# A nanobody against RsfS, mutation by mutation

The target was the bacterial ribosomal silencing factor RsfS: MTSREKALAIARAAEAKKAADVVILDMEGLTLIADYFVICHGQNPIHVRAIADGVEEDLAEQGQMPSHREGYDAARWVLLDFDDVVLHVFLAAEREYYALERLWGDARRLELESLPGS

The starting nanobody was: EVQLVESGGGLVQPGGSLTLSCAASGFSLIRAGMAWYRQAPGKKRELVAGIGVFGITNYMDSVKGRFTISRDNAKNSVYLQMNSLRAEDTAVYYCATDKGSLFNGVDNEDDYDLWGQGTLVTVSS

Modelled complex:
Amino acid sequence: MTSREKALAIARAAEAKKAADVVILDMEGLTLIADYFVICHGQNPIHVRAIADGVEEDLAEQGQMPSHREGYDAARWVLLDFDDVVLHVFLAAEREYYALERLWGDARRLELESLPGS
Amino acid sequence: EVQLVESGGGLVQPGGSLTLSCAASGFSLIRAGMAWYRQAPGKKRELVAGIGVFGITNYMDSVKGRFTISRDNAKNSVYLQMNSLRAEDTAVYYCATDKGSLFNGVDNEDDYDLWGQGTLVTVSS
């Protein structure tokens, strides 16, 4: 599975759990942290955890396990580290406040096709 | 060997400035969050500033506007620029990290697994 394919799979899994405004940032050439960030938000902490759980389950079925998870208990900013792809699941307020998309505004966005045909 | 080494401490007059450096060796800081702590004699160690992997920073209230944390991943280092120093800023300053974990830099984590030996900052007339 390429990093691009992994990012798309993570984004689709998040959308399947009704994550809002799923965005994929292409980080290649901008940082060595990862090749892609996938950024989305949930409506409340329960929904944020459900998104994170759903992504983790779907990727596990494809043989992809995160090496690290942060912020799950507080569920204000949950991070799943899939090595070359990092998933960020925010509450809407935290997404706006931390503004990673603006901080990394030079990143190109990888477009998702409309669900479920992606 | 894996270590953090602070430098840049010293004696400075009130209102002065210092830049502290924290250099990592034996591992890369690019996927590690970093924090500066300080401890004055007879006081508990306290968080001064943190910087996450993604560039998000946080500061204790008494240093906001005076201190700036930054990272230079190419030099495998983190810095603390301290301006408008006060006597109350006198302390041993430590850098700390949790190797191998992505840390977003938002909240203080008790699970830092690597600490430097500290650098003394003395603010005195």
């Amino acid at each position: 599975m390429t990093s691009r394919e992994k990012a798309l799979a993570i984004a689709r899994a998040a959308e399947a759990k009704k994550a809002a405004d799923v965005v994929i940032l292409d980080m290649e050439g901008l940082t060595l942290i990862a090749d892609y960030f996938v950024i989305c938000h949930g409506q409340n902490p329960i929904h944020v955890r459900a998104i994170a759980d759903g992504v983790e389950e779907d990727l596990a079925e494809q043989g992809q396990m995160p090496s690290h998870r942060e912020g799950y208990d507080a569920a204000r900013w949950v991070l799943l580290d899939f090595d070359d792809v990092v998933l960020h699941v925010f509450l809407a307020a935290e997404r706006e406040y931390y503004a990673l998309e603006r901080l990394w505004g030079d990143a190109r966005r990888l477009e998702l096709e409309s669900l479920p045909g992606s | 060997e894996v270590q953090l080494v602070e430098s840049g401490g010293g004696l400075v007059q009130p209102g002065g400035s210092l830049t502290l450096s924290c250099a990592a060796s034996g591992f890369s800081l690019i996927r590690a969050g970093m924090a500066w702590y300080r401890q004055a004699p007879g006081k508990k160690r306290e968080l001064v500033a943190g910087i996450g992997v993604f560039g998000i920073t946080n500061y204790m209230d008494s240093v906001k506007g005076r201190f700036t944390i930054s990272r230079d991943n190419a030099k495998n280092s983190v810095y603390l620029q301290m301006n408008s120093l006060r006597a109350e800023d006198t302390a041993v300053y430590y850098c700390a990290t949790d190797k191998g974990s992505l840390f977003n830099g938002v909240d203080n984590e008790d699970d830092y697994d690597l600490w430097g030996q500290g650098t003394l900052v003395t603010v005195s007339s």

Residues are numbered sequentially along each chain, without an antibody numbering scheme. Every structure and effect described here came from computational prediction rather than measurement.

## The site

The nanobody covered a largely hydrophobic patch of RsfS that included Phe37, Trp77, Leu79, Val86 and His88 on strands, Leu32 and Ile33 on a loop, and the helical residues Tyr98 and Leu100. The target's His68, Glu70, Asp81 and Asp83 formed a polar border.

The nanobody met the patch with Val53, Phe54 and Ile56 of CDR2, while CDR3 lay along the strands. In CDR1, Arg31 formed a salt bridge with target Asp81. Each candidate was built on and compared with the template, meaning the best design up to that point.

## S101D and L102P

Together, S101D and L102P likely disfavored complex formation severely. In CDR3, Ser101 had rested against target His68, while Leu102 made a backbone hydrogen bond to that histidine and touched target Leu79, Asp81 and Val86. The candidate could not be placed reliably. Proline may have distorted the loop, or aspartate may have been repelled by the acidic border.

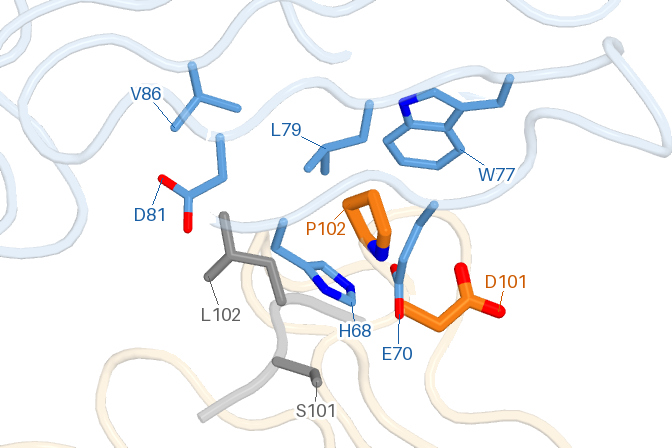
S101D and L102P laid onto the template's pose, with old side chains gray, new ones orange and target residues, including His68, Glu70 and Asp81, blue. Each close-up shows one of several predicted models, with close polar atoms joined by dashes; the description keeps to bonds found in a majority of the models.

## V53I

One would expect the V53I candidate to bind more weakly than the template. Val53 in CDR2 had leaned on target Ile33. Isoleucine adds only one carbon, so the fit may have been tight, but no dependable pose was available to show this.

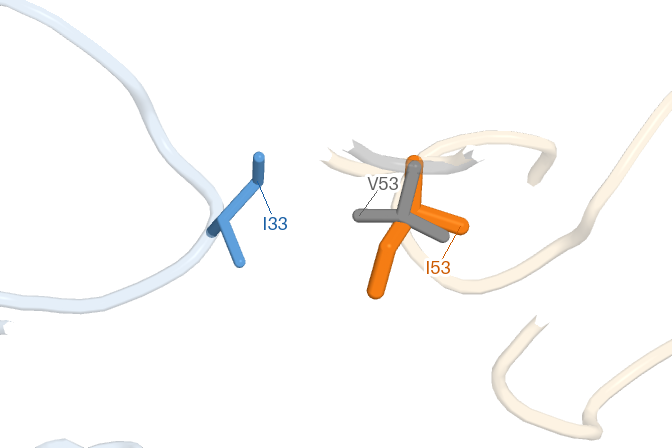
V53I beside target Ile33.

## V53Y, F54W and S101M

For binding RsfS, V53Y, F54W and S101M presumably made the nanobody far inferior to the template. Phe54 had nestled among target Ile33, Phe37, Trp77, Leu79 and His88, with Val53 on Ile33 and Ser101 on target His68. All three side chains grew, suggesting crowding, although the candidate's position was uncertain and no single mutation could be blamed.

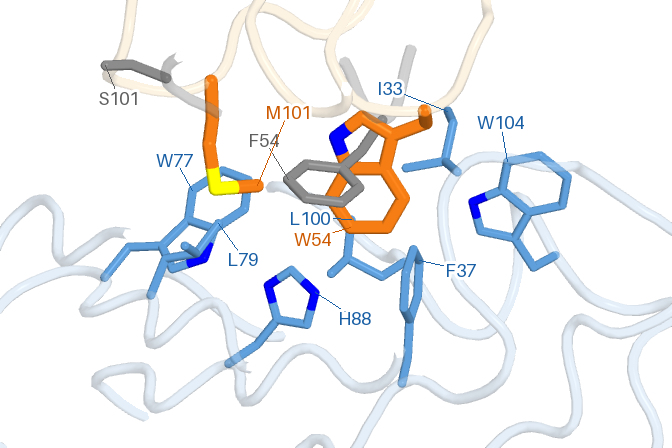
F54W and S101M, with target residues including Phe37, Trp77 and His88.

## L102F and F103H

Here L102F and F103H kept predicted binding about steady. Phe102 retained the leucine's packing partners, and its backbone hydrogen bond moved from target His68 to Glu70. Next along CDR3, His103 made a backbone hydrogen bond to Glu70, against which Phe103 had packed. These exchanges seemed to balance, and the template was unchanged.

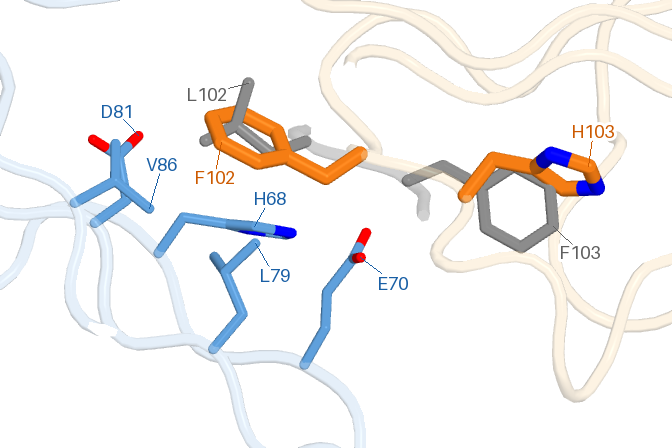
L102F and F103H near target His68, Glu70, Leu79, Asp81 and Val86.

## I56M and F103S

The pair I56M and F103S likely hindered complex formation. Ile56 in CDR2 had lain against target Trp77, Tyr98 and Leu100, whereas methionine only grazed Trp77. Ser103 kept little of the phenylalanine's contact with target Glu70. New contacts from the binder's Ile30 and Gly105 apparently did not make up for the lost packing.

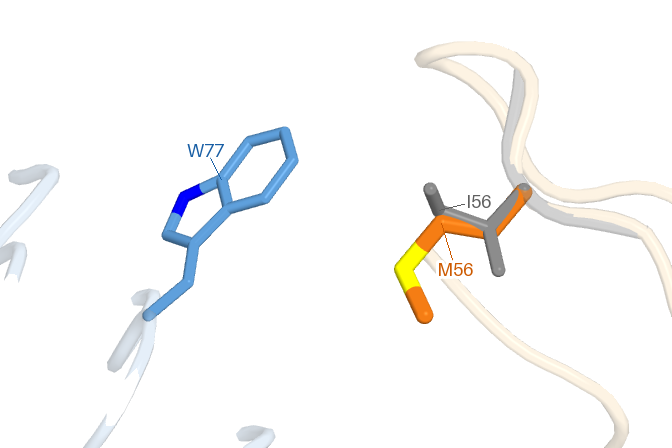
I56M beside target Trp77, with the template laid onto the candidate's pose.

## S101G, L102K and V106E

With S101G, L102K and V106E, one would expect much weaker binding than the template's. Two hydrophobic CDR3 residues became charged: Leu102, which had touched target Leu79 and Val86, and Val106, which had touched target Trp77 and Tyr98. Burying charge is costly and glycine can loosen a loop, but without a trustworthy pose both explanations remained conjecture.

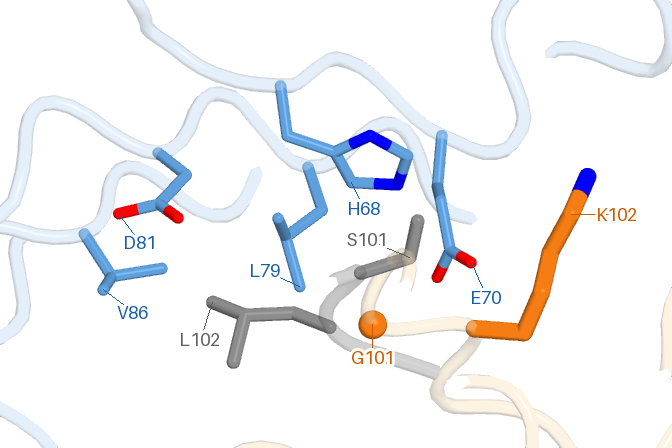
L102K and S101G laid onto the template's pose, near target His68, Leu79, Asp81 and Val86.

## L102Y

As a binder, the L102Y candidate was presumably far superior to the template. Tyr102 packed against target His68, Leu79 and Asp81, made a backbone hydrogen bond to Glu70 and added a hydrogen bond to Asp81. A ring tipped with a hydroxyl seemed well suited to this meeting of hydrophobic and acidic surfaces.

In CDR2, Phe54 gained contact with target Val86 and a backbone hydrogen bond to Trp104. Target Ile33 lost contact with the binder's Val53 but gained it with Ile30. This candidate became the template.

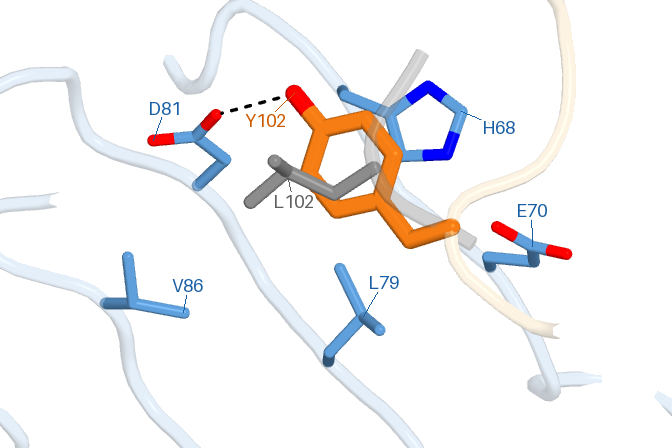
L102Y among target His68, Glu70, Leu79, Asp81 and Val86.

## S101T and Y102G

Here S101T and Y102G sharply lowered predicted binding. In the new template, Ser101 had hydrogen-bonded to target Glu70, but threonine only brushed Glu70 and His68. Gly102 lost the ring's packing and the bond to target Asp81. Fresh backbone bonds from the binder's Phe103 and Asn104 to Glu70 appeared to be poor compensation.

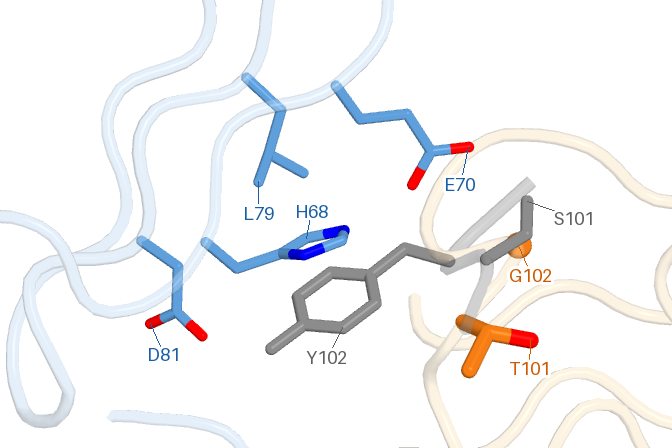
S101T and Y102G near target His68, Glu70, Leu79 and Asp81.

## F54S

F54S likely disfavored complex formation strongly. Phe54 had occupied the middle of the hydrophobic patch, and with serine no convincing pose emerged. A small polar side chain probably left target Phe37, Trp77 and their neighbors uncovered.

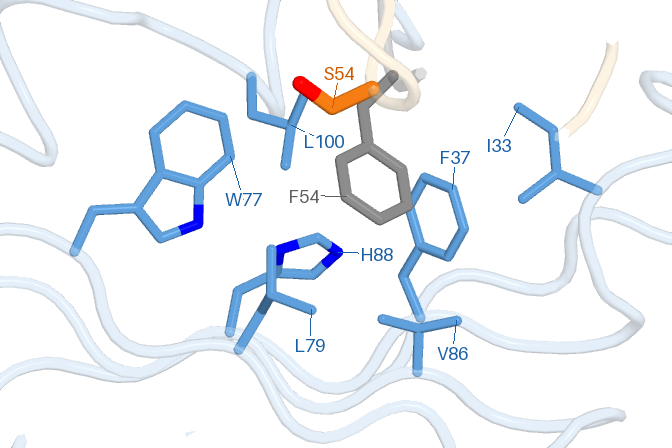
F54S laid onto the template's pose, near target Phe37, Trp77, Leu79 and His88.

## I30V, F103L and G105L

One would expect the candidate carrying I30V, F103L and G105L to bind more tightly than the template. Val30 in CDR1 kept the contacts with target Leu32 and Ile33. In CDR3, Leu103 preserved packing against target Glu70, Trp77 and Leu79 and added a backbone hydrogen bond to Glu70. Leu105 reached target Tyr98, where glycine had made no consistent contact.

The binder's Val53 also regained its packing against target Ile33, while Arg31 lost its own. The added contacts may have explained the gain, but no mutation was tested alone. All three were carried forward.

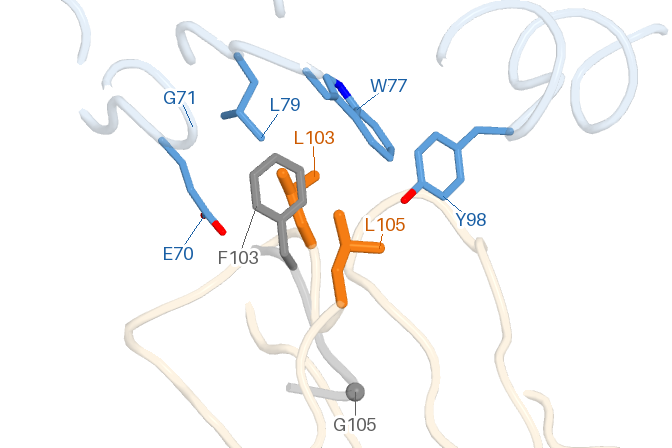
F103L and G105L near target Glu70, Trp77, Leu79 and Tyr98.

## F54M

In terms of binding, F54M presumably left the nanobody inferior to the template. Methionine reached the same target residues as phenylalanine, although the binder's Val30 and Val53 both lost touch with target Ile33. The contacts at position 54 therefore did not explain the decline. Perhaps a flexible chain filled the space less snugly than a flat ring.

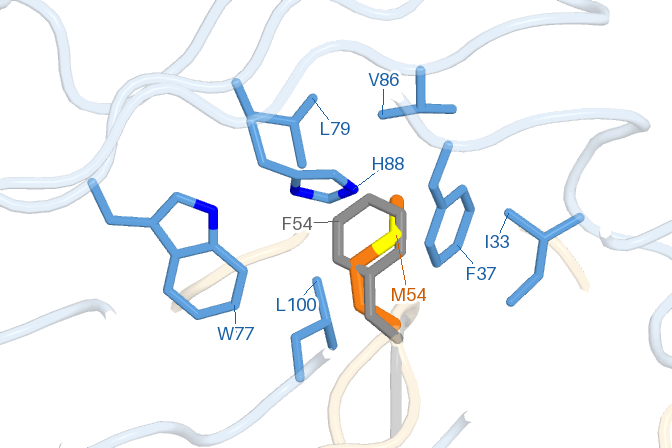
F54M among target residues including Ile33, Phe37, Trp77 and His88.

## R31L and Y102F

Here R31L and Y102F greatly reduced computed binding. Arg31 had paired with target Asp81 and hydrogen-bonded to the backbone of Ile33 and Asp83, whereas leucine found no lasting partner. Phe102 stayed against target His68 and Leu79 but lost Asp81. That carboxylate thus lost two polar partners at once, a plausible reason for the size of the drop.

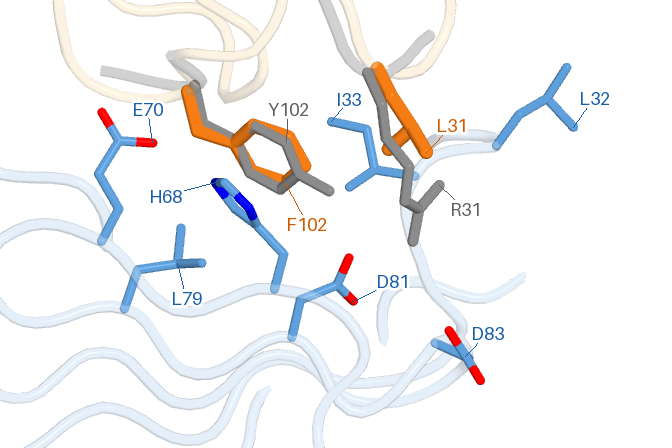
R31L and Y102F near target Ile33, His68, Asp81 and Asp83.

## F54L

F54L likely made complex formation much less favorable. Leucine still touched target Phe37, Trp77 and His88 but no longer reached Ile33, Leu79 or Val86. The binder's Arg31 also lost its bond to the backbone of target Asp83. Hydrophobicity without enough reach seemed insufficient here.

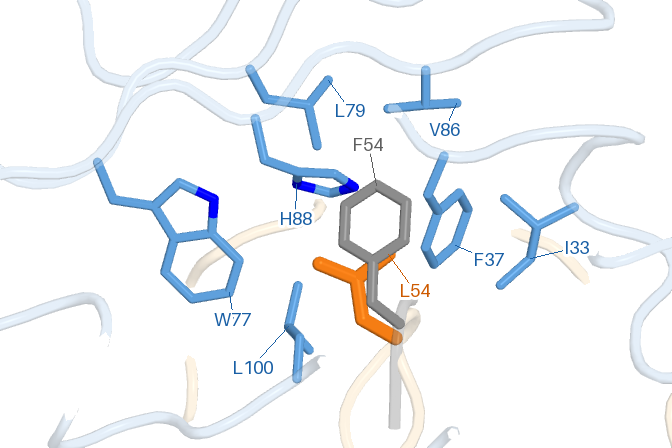
F54L with target residues including Ile33, Phe37, Trp77, Leu79 and Val86.

## Y102F

One would expect Y102F alone to weaken binding relative to the template. Phenylalanine kept the packing against target His68, Leu79 and Asp81 and the backbone bond to Glu70. Only the hydrogen bond to Asp81 disappeared, which suggested that the tyrosine hydroxyl mattered in its own right.

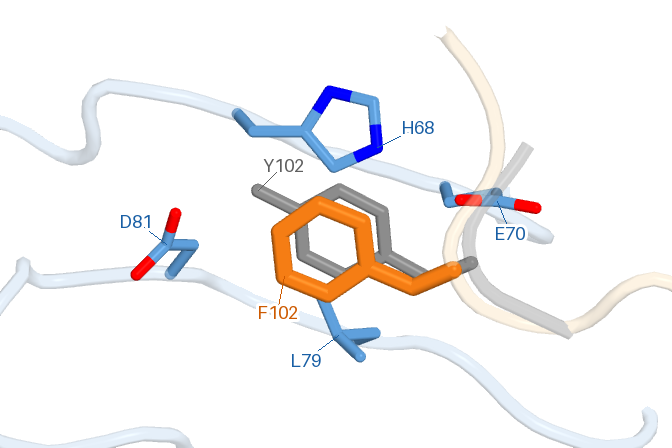
Y102F near target His68, Glu70, Leu79 and Asp81.

## L103K

L103K presumably made a poorer binder than the template. The nanobody's Leu103 had lain against target Glu70, Trp77 and Leu79, but lysine held no stable contact, even with the oppositely charged Glu70. It may have preferred solvent to this partly hydrophobic surface.

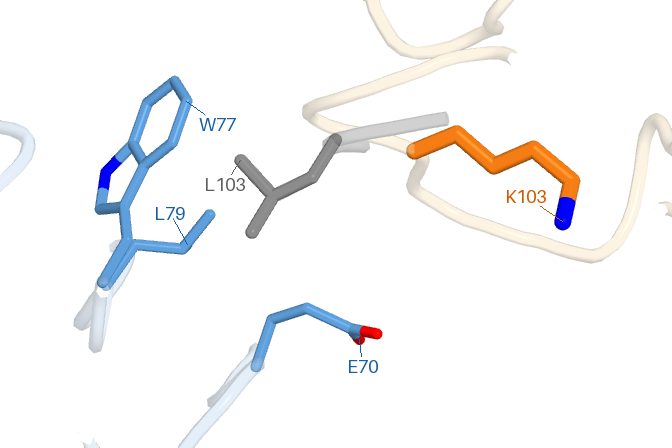
L103K near target Glu70, Trp77 and Leu79.

## G52N and G55R

Here G52N and G55R raised predicted binding. In CDR2, Gly52 had lacked a regular partner and Gly55 had only skimmed the target's Leu103. Asn52 now lightly touched target Trp77, and Arg55 packed against target Trp104. Arginine often sits favorably on aromatic rings, which could explain the gain, though the two mutations were not separated. Both were kept.

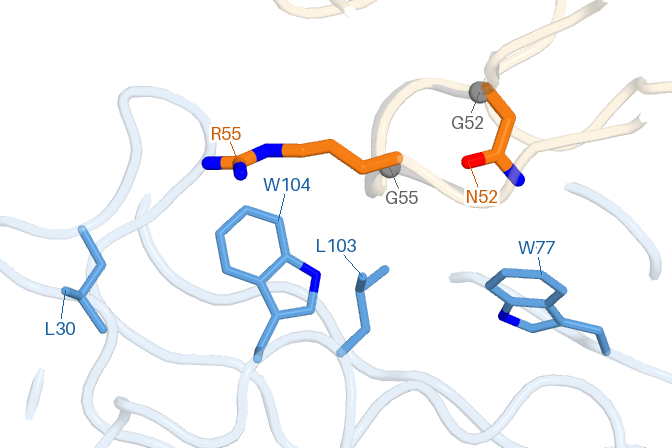
G52N and G55R near target Trp77, Leu103 and Trp104.

## The resulting nanobody

The best design combined I30V, G52N, G55R, L102Y, F103L and G105L. It was predicted to bind far better than the start, with a confidently modelled interface.

Its sequence was: EVQLVESGGGLVQPGGSLTLSCAASGFSLVRAGMAWYRQAPGKKRELVAGINVFRITNYMDSVKGRFTISRDNAKNSVYLQMNSLRAEDTAVYYCATDKGSYLNLVDNEDDYDLWGQGTLVTVSS

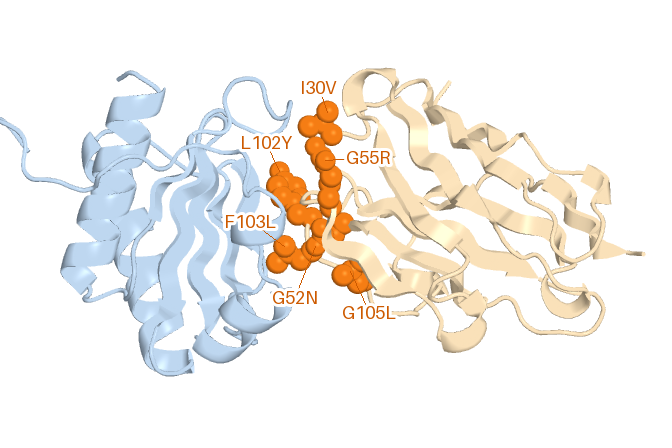
The final complex, with RsfS pale blue, the nanobody pale orange and side chains that differ from the start as orange spheres.

## What RsfS wants from a binder

The predictions favored two aromatic anchors on the nanobody. Phenylalanine at 54 covered the hydrophobic patch and outperformed methionine and, by a wide margin, leucine and serine. Tyrosine at 102 combined packing with a hydrogen bond to target Asp81, which the binder's Arg31 also engaged.

Around these anchors, the favored designs had valine at 53, isoleucine at 56 and a hydrophobic residue at 103. Val30, Leu103 and Leu105 were supported only as a group, as were Asn52 and Arg55. The predictions argued against shrinking either anchor, enlarging Val53, removing the polar partners of target Asp81, or putting charge on the hydrophobic contact residues of CDR3.